The target is a Rieske (2Fe-2S) protein from a Calditrichota bacterium.

Target sequence: MTRLYLCETADIKKKHSRVFELENGLNIVVFHTKKGFFALENRCPHAGAALNDGMIKKDVLMCIWHGWKFNLQTGACLNQPQNPVRTFPLFIENNALYIAI

Starting minibinder: GLSPGEPEKLRKLFNPLMAGAKKEAAAKGVDVEDIMMEDSFFNTTLETFMAQGVSEEDARAGNRALMIEYKAKLQ

Folding the sequences together gives this model.
């Protein structure tokens, strides 16, 4: 497991997100919620919609294309549990965000 | 996608739906986002739009644009 530097924690304000395109071709969204930071693949497993435009309340992210809902921590799909969105561990060291790939 | 002008037509339908969501949220003691994320609200919005003769795809596109716009106002 490799840790990749993404940004400073201050670069993503609370209630905001930031998209990262990694060298391996993965498109990642990092959400900053009041519970912390969460990294997901920026692609809804239903139709490939970008999840960075989604609505978040508490632990739930809703893709606005078809209303599919996902647990932010686990990626589990509340509508169809067989179709989770991929999540990635994040680490914070000295106010810097790293993603585990 | 939507033709020019279609988002404006759908906005006129969306505004009363949002007013209803705000009233329901107040009655339940929750935030309006809790109502907007319910399947019933999402589906009612799409059905309202499709009743105007737009395709399901165009109704979904209009709903996405309006939800993004409204979400920005809530921030």
């Amino acid at each position: 497991m490799t840790r990749l530097y993404l940004c400073e924690t201050a670069d993503i304000k609370k209630k905001h997100s930031r998209v990262f395109e990694l060298e391996n071709g993965l498109n990642i969204v990092v959400f900053h919620t009041k519970k912390g930071f969460f990294a997901l693949e920026n692609r809804c497993p239903h139709a490939g919609a970008a999840l960075n435009d989604g609505m978040i309340k508490k632990d739930v992210l809703m893709c606005i294309w078809h209303g599919w809902k996902f647990n932010l921590q686990t990626g589990a799909c509340l509508n169809q549990p067989q179709n989770p969105v991929r999540t990635f561990p994040l680490f914070i060291e000295n106010n810097a965000l790293y993603i585990a790939i | 996608g939507l033709s020019p002008g279609e988002p404006e037509k759908l906005r006129k339908l969306f505004n009363p739906l949002m007013a209803g969501a705000k009233k329901e949220a107040a009655a339940k003691g929750v935030d309006v986002e809790d109502i907007m994320m319910e399947d019933s609200f999402f589906n009612t919005t799409l059905e309202t739009f499709m009743a105007q003769g737009v395709s399901e795809e165009d109704a979904r596109a209009g709903n996405r644009a309006l939800m993004i716009e409204y979400k920005a106002k809530l921030q």

All structures and binding effects described here are computed predictions, not laboratory measurements.

## E33K and D39R

Two acidic binder residues turn basic. In the starting design, our first template, E33 in helix 2 rests against the target's M55, and D39 in helix 3 forms a salt bridge with the target's K69. So here's the deal with this variant: it is predicted to bind worse. It has no reliable docked position, so its contacts can't be read. Adding positive charge beside a lysine-rich surface plausibly causes repulsion, though either swap could be responsible.

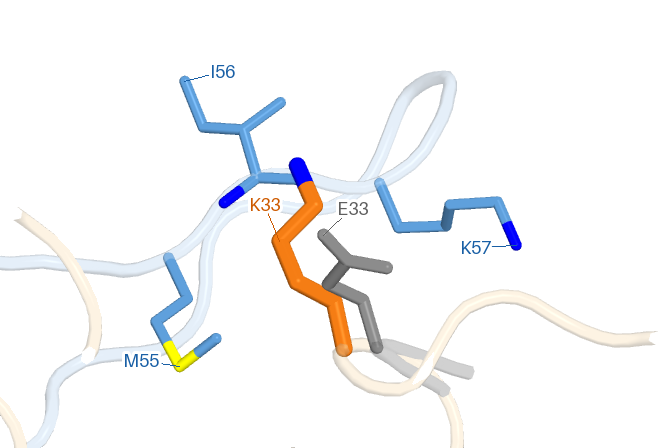
E33K near the target's M55, I56 and K57, with the old side chain gray, the new one orange and target residues blue. The close-ups each come from a single predicted structure, whose polar contacts are dashed; the text counts only contacts that most of the models share.

## M37Q and F42L

The binder's M37, in helix 2, nestles among the target's M55, K57, V60 and M62 and makes a backbone hydrogen bond with K69. F42, in helix 3, lies against the target's I64, H66 and G67. The predicted outcome of the two swaps is a large loss of binding, with no convincing complex. A polar glutamine probably suits the greasy patch around M37 poorly, but leucine's share of the loss is unknown.

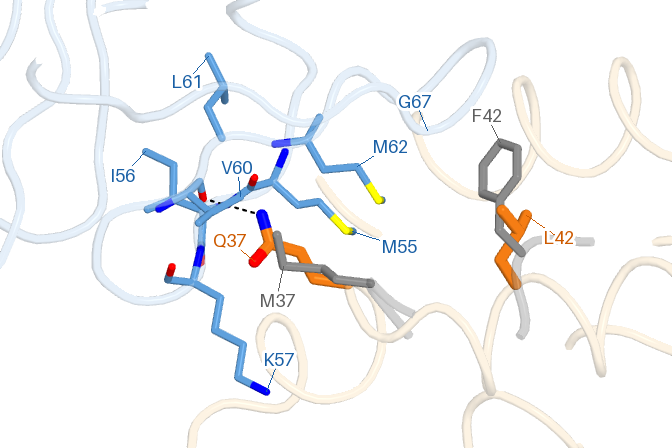
M37Q and F42L with nearby target residues, including M55, V60, M62 and G67.

## D31N

D31, in a binder loop, lies against the target's K57 and forms a salt bridge with it. Predicted affinity for the D31N variant goes down, and its placement on the target becomes uncertain. Asparagine is nearly the same size as aspartate but neutral, so the charge is probably what counts here.

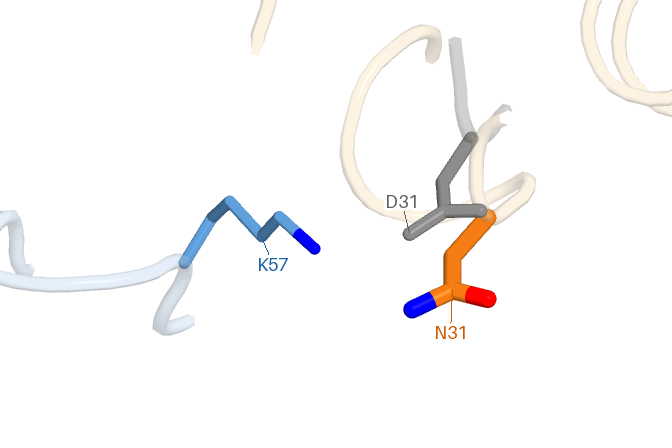
D31N beside the target's K57.

## P7R and G62A

Neither the binder's P7 in helix 1 nor its G62 in helix 4 makes steady contact with the target. This variant is expected to bind about the same, and the template stays. The new residues also remain clear of the interface, which likely explains the lack of effect.

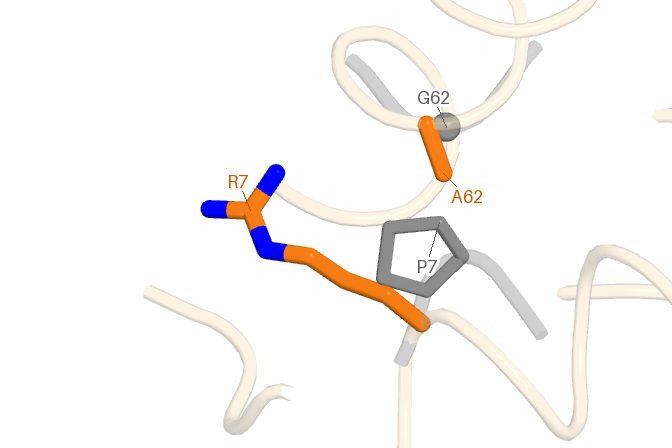
P7R and G62A, with no target residue close enough to draw.

## I68R

The binder's I68, in helix 4, leans on the target's D53 and I64. The outcome of I68R is a predicted gain in binding, and it becomes the template. Arginine keeps the I64 contact and forms a salt bridge with D53, while the binder's F42 picks up the target's M62. A long, partly nonpolar side chain seems able to serve both neighbors, and the charge pair may help in this setting.

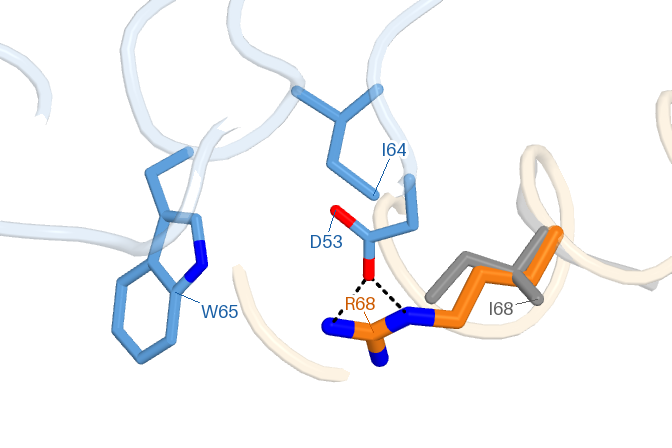
I68R with the target's D53, I64 and W65.

## R64Q and R68V

Both swaps are in helix 4, where the binder's R64 lies along the target's I64 and W65, and R68 reaches D53 and I64. Predicted affinity falls sharply, and no dependable pose emerges. Both replacements are shorter and uncharged, so the helix may lose its reach to this patch. Their separate effects can't be told apart.

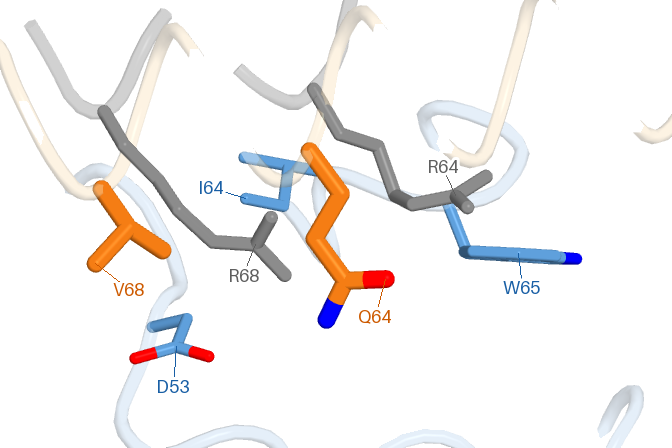
R64Q and R68V facing the target's D53, I64 and W65.

## F42M

The binder's F42 now touches the target's M62, I64, H66 and G67. Here's the deal with F42M: it is modelled to bind better, and it takes over as the template. Methionine keeps only H66 and G67, and the binder's Q75 loses a hydrogen bond to the backbone of the target's K15. The contacts don't explain the gain, though a flexible chain may settle here more easily than a rigid ring.

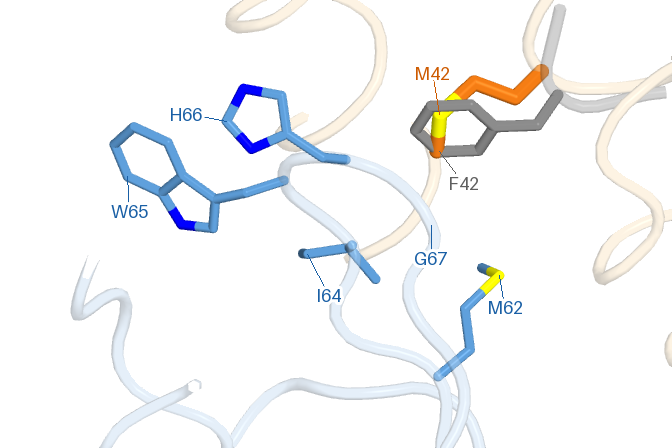
F42M near the target's M62, I64, H66 and G67.

## D31N and R64K

The binder's D31 pairs with the target's K57, and its R64 rests on I64 and W65. The computed outcome is a large loss of binding, with no trustworthy pose. D31N alone was a milder setback on an earlier template, hinting that R64K adds to the damage. Lysine keeps the charge but lacks arginine's flat guanidinium group, which can pack well against tryptophan.

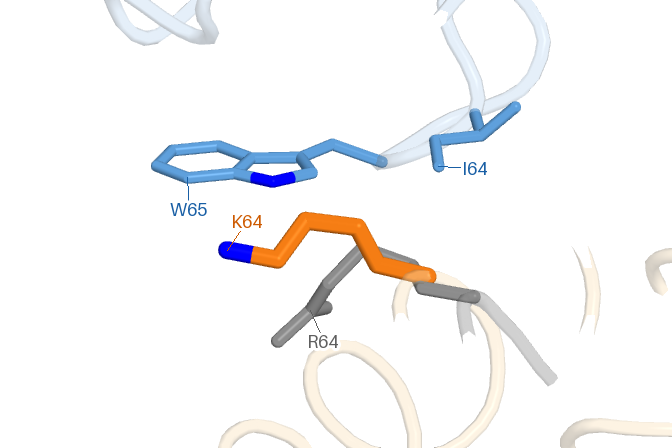
R64K beside the target's I64 and W65.

## M36Q and R60Q

M36, in the binder's helix 2, touches the target's M55. R60, in helix 4, hydrogen bonds to the backbone of the target's W65 and lies against H66. Predicted affinity drops steeply, and the binder is no longer placed with confidence. The glutamines may weaken a nonpolar contact and a hydrogen bond at once, but this variant can't apportion the loss.

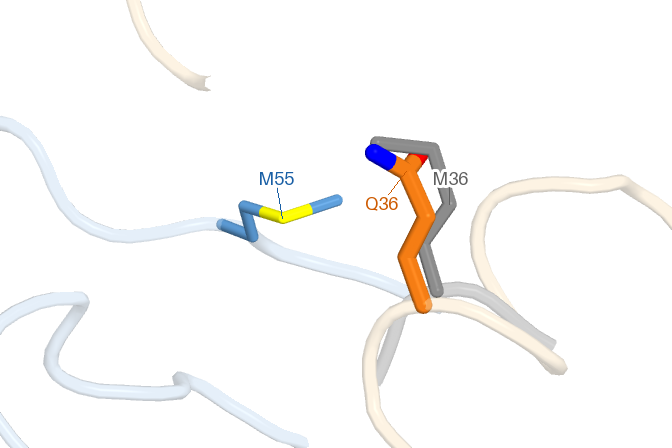
M36Q next to the target's M55.

## R60Q

This time the binder's R60, which engages the target's W65 and H66, is swapped alone. The variant is predicted to bind worse. Q60 loses the hydrogen bond and only grazes H66, probably because it is too short. Elsewhere, the binder's M67 leaves the target's I64, while R68 settles against D53 and Q75 regains the K15 backbone. The loss is milder than with both glutamines, suggesting that M36Q also carried a cost.

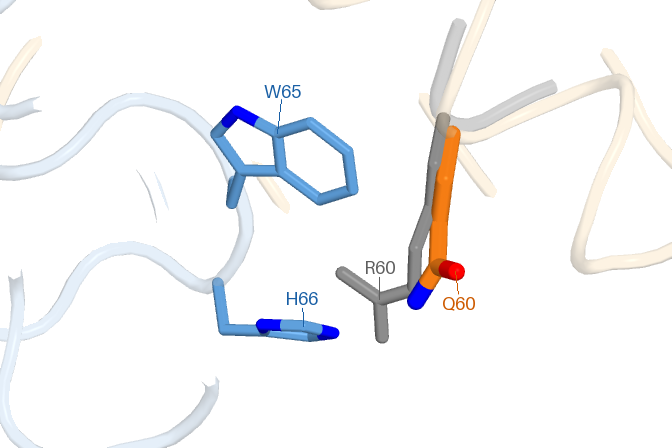
R60Q with the target's W65 and H66.

## D34E and Y70E

The binder's D34, in helix 2, sits against the target's K57, while Y70 in helix 4 has no lasting target contact. The outcome is a computed gain in binding, and both swaps enter the template.

E34 still touches K57 and adds a salt bridge to the target's K58, whereas E70 stays off the interface. The binder's E33 also reaches K57 and Q75 bonds to the K15 backbone, while M67 lets go of the target's M62 and I64. Glutamate's extra reach is a plausible cause, but Y70E could contribute, perhaps through overall charge.

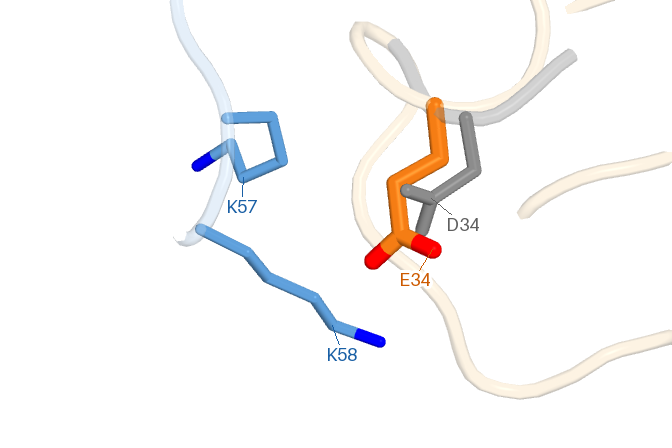
D34E beside the target's K57 and K58.

## R60T

The binder's R60, with its bond to the target's W65 backbone and its contact with H66, becomes a small, branched threonine. Predicted affinity goes down. T60 touches W65 but keeps neither original interaction. Like glutamine, it appears unable to match arginine's reach.

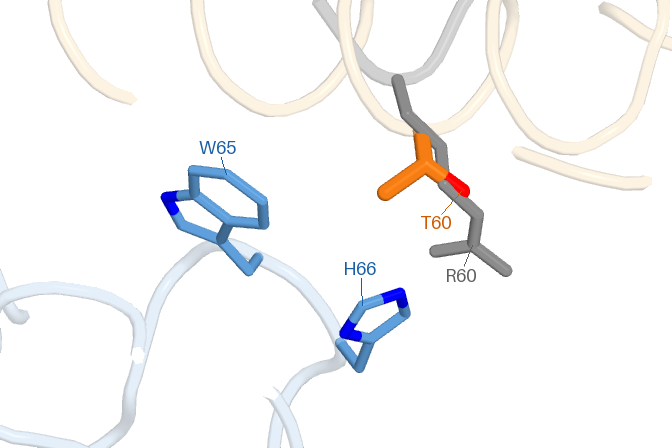
R60T with the target's W65 and H66.

## P7E and R60Q

The binder's P7 makes no steady target contact, while R60 holds the target's W65 backbone and H66. So here's the deal with this pair: it is expected to bind worse. E7 finds no partner, and Q60 again just brushes H66. This resembles R60Q alone, so that swap is the likely cause.

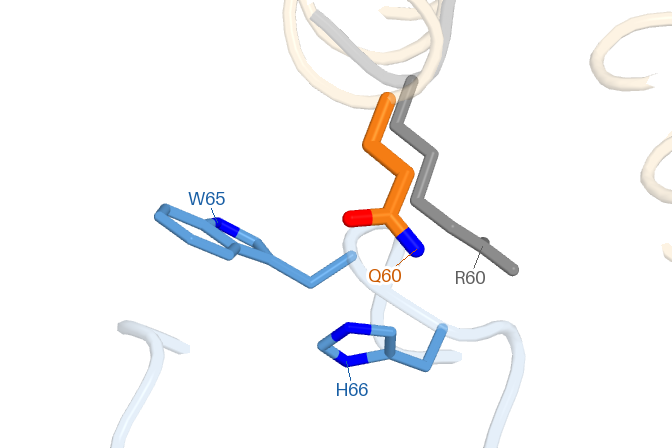
R60Q near the target's W65 and H66.

## G62A and R68I

The binder's G62 is off the interface, while R68 touches the target's D53 and I64 and forms a salt bridge with D53. The predicted outcome is a gain in binding, making this the new template.

A62 makes no steady contact, and I68 touches both target residues without the salt bridge. The contacts don't explain why isoleucine's return now accompanies a gain. Alanine may steady helix 4, although the earlier G62A pairing changed little, or the intervening swaps may have shifted what suits position 68. Either way, the salt bridge looks dispensable.

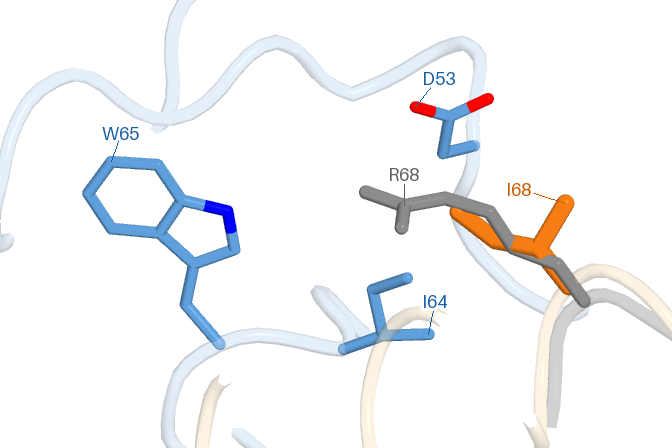
R68I with the target's D53, I64 and W65.

## I68A

This swap trims the binder's I68, which rests on the target's D53 and I64, to a methyl group. Predicted affinity plunges. A68 has no steady target contact, and the binder's K71 loses its hydrogen bond to the D53 backbone. Since isoleucine and arginine both serve here, the requirement is probably enough bulk to span the gap.

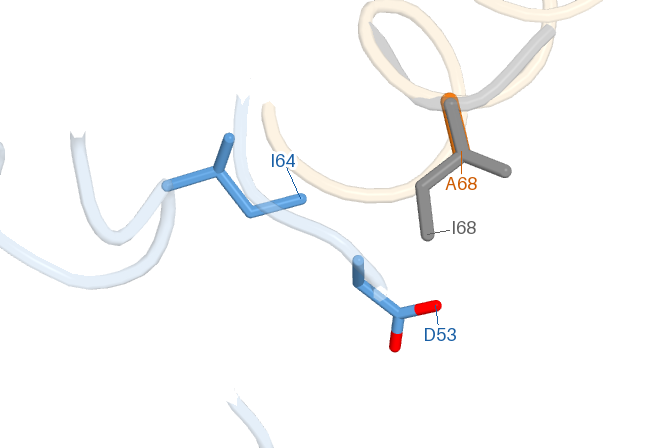
I68A opposite the target's D53 and I64.

## K71Q

K71, in the binder's helix 4, hydrogen bonds to the backbone of the target's N52, D53 and G54 and touches M55. The K71Q variant is modelled to bind worse, so the template stands. Q71 keeps only M55, and the binder's M37 and Q75 lose the target's I56 and H16, respectively. Lysine's charged tip can donate to several backbone carbonyls at once, which the shorter, neutral glutamine apparently can't reproduce.

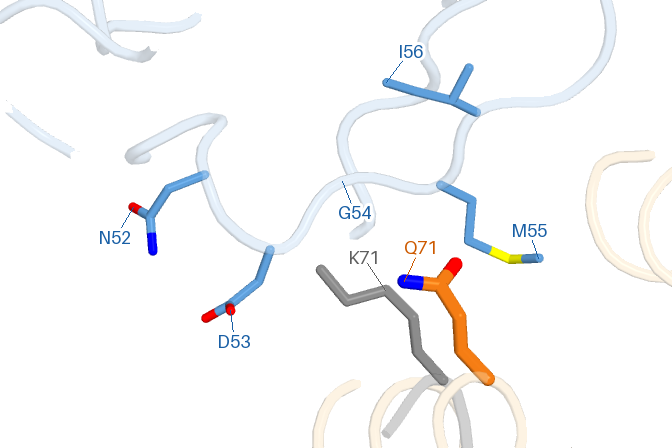
K71Q along the target's N52, D53, G54 and M55.

## What the predictions favor

The best design carries D34E, F42M, G62A and Y70E, with position 68 back at isoleucine. It is predicted to bind far better than the start, through a confidently modelled interface.

Final sequence: GLSPGEPEKLRKLFNPLMAGAKKEAAAKGVDVEEIMMEDSFMNTTLETFMAQGVSEEDARAANRALMIEEKAKLQ

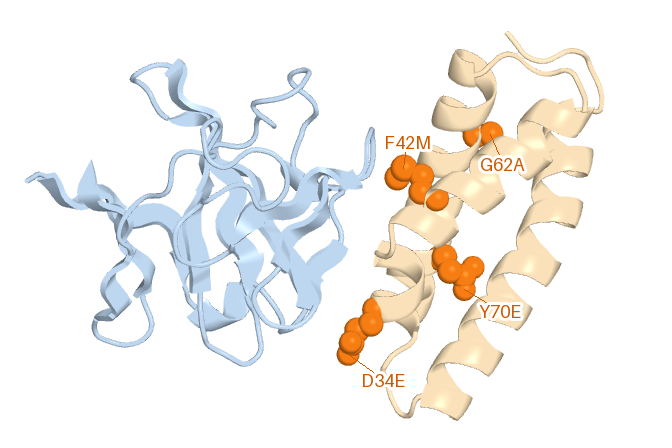
The final complex, with the target pale blue, the binder pale orange and side chains that differ from the start as orange spheres.

The predictions favor acidic binder residues facing the target's lysines: D31 at K57, E34 at K57 and K58, and D39 at K69. Nonpolar M36 and M37 cover the target's M55, with M37 extending to V60 and M62. Against the target's H66 and G67, methionine is preferred to phenylalanine at binder position 42.

On helix 4, the favored side chains are long or bulky: R60 for the target's W65 backbone, R64 for I64 and W65, a substantial residue at 68 for D53 and I64, and K71 for the backbone from N52 to G54.

The clearest things to avoid are neutralizing D31, shortening R60 or K71, and shrinking position 68 to alanine. Reversing the charges at 33 and 39, making 36 or 37 polar, and replacing R64 also look unfavorable, though that evidence comes only from paired swaps.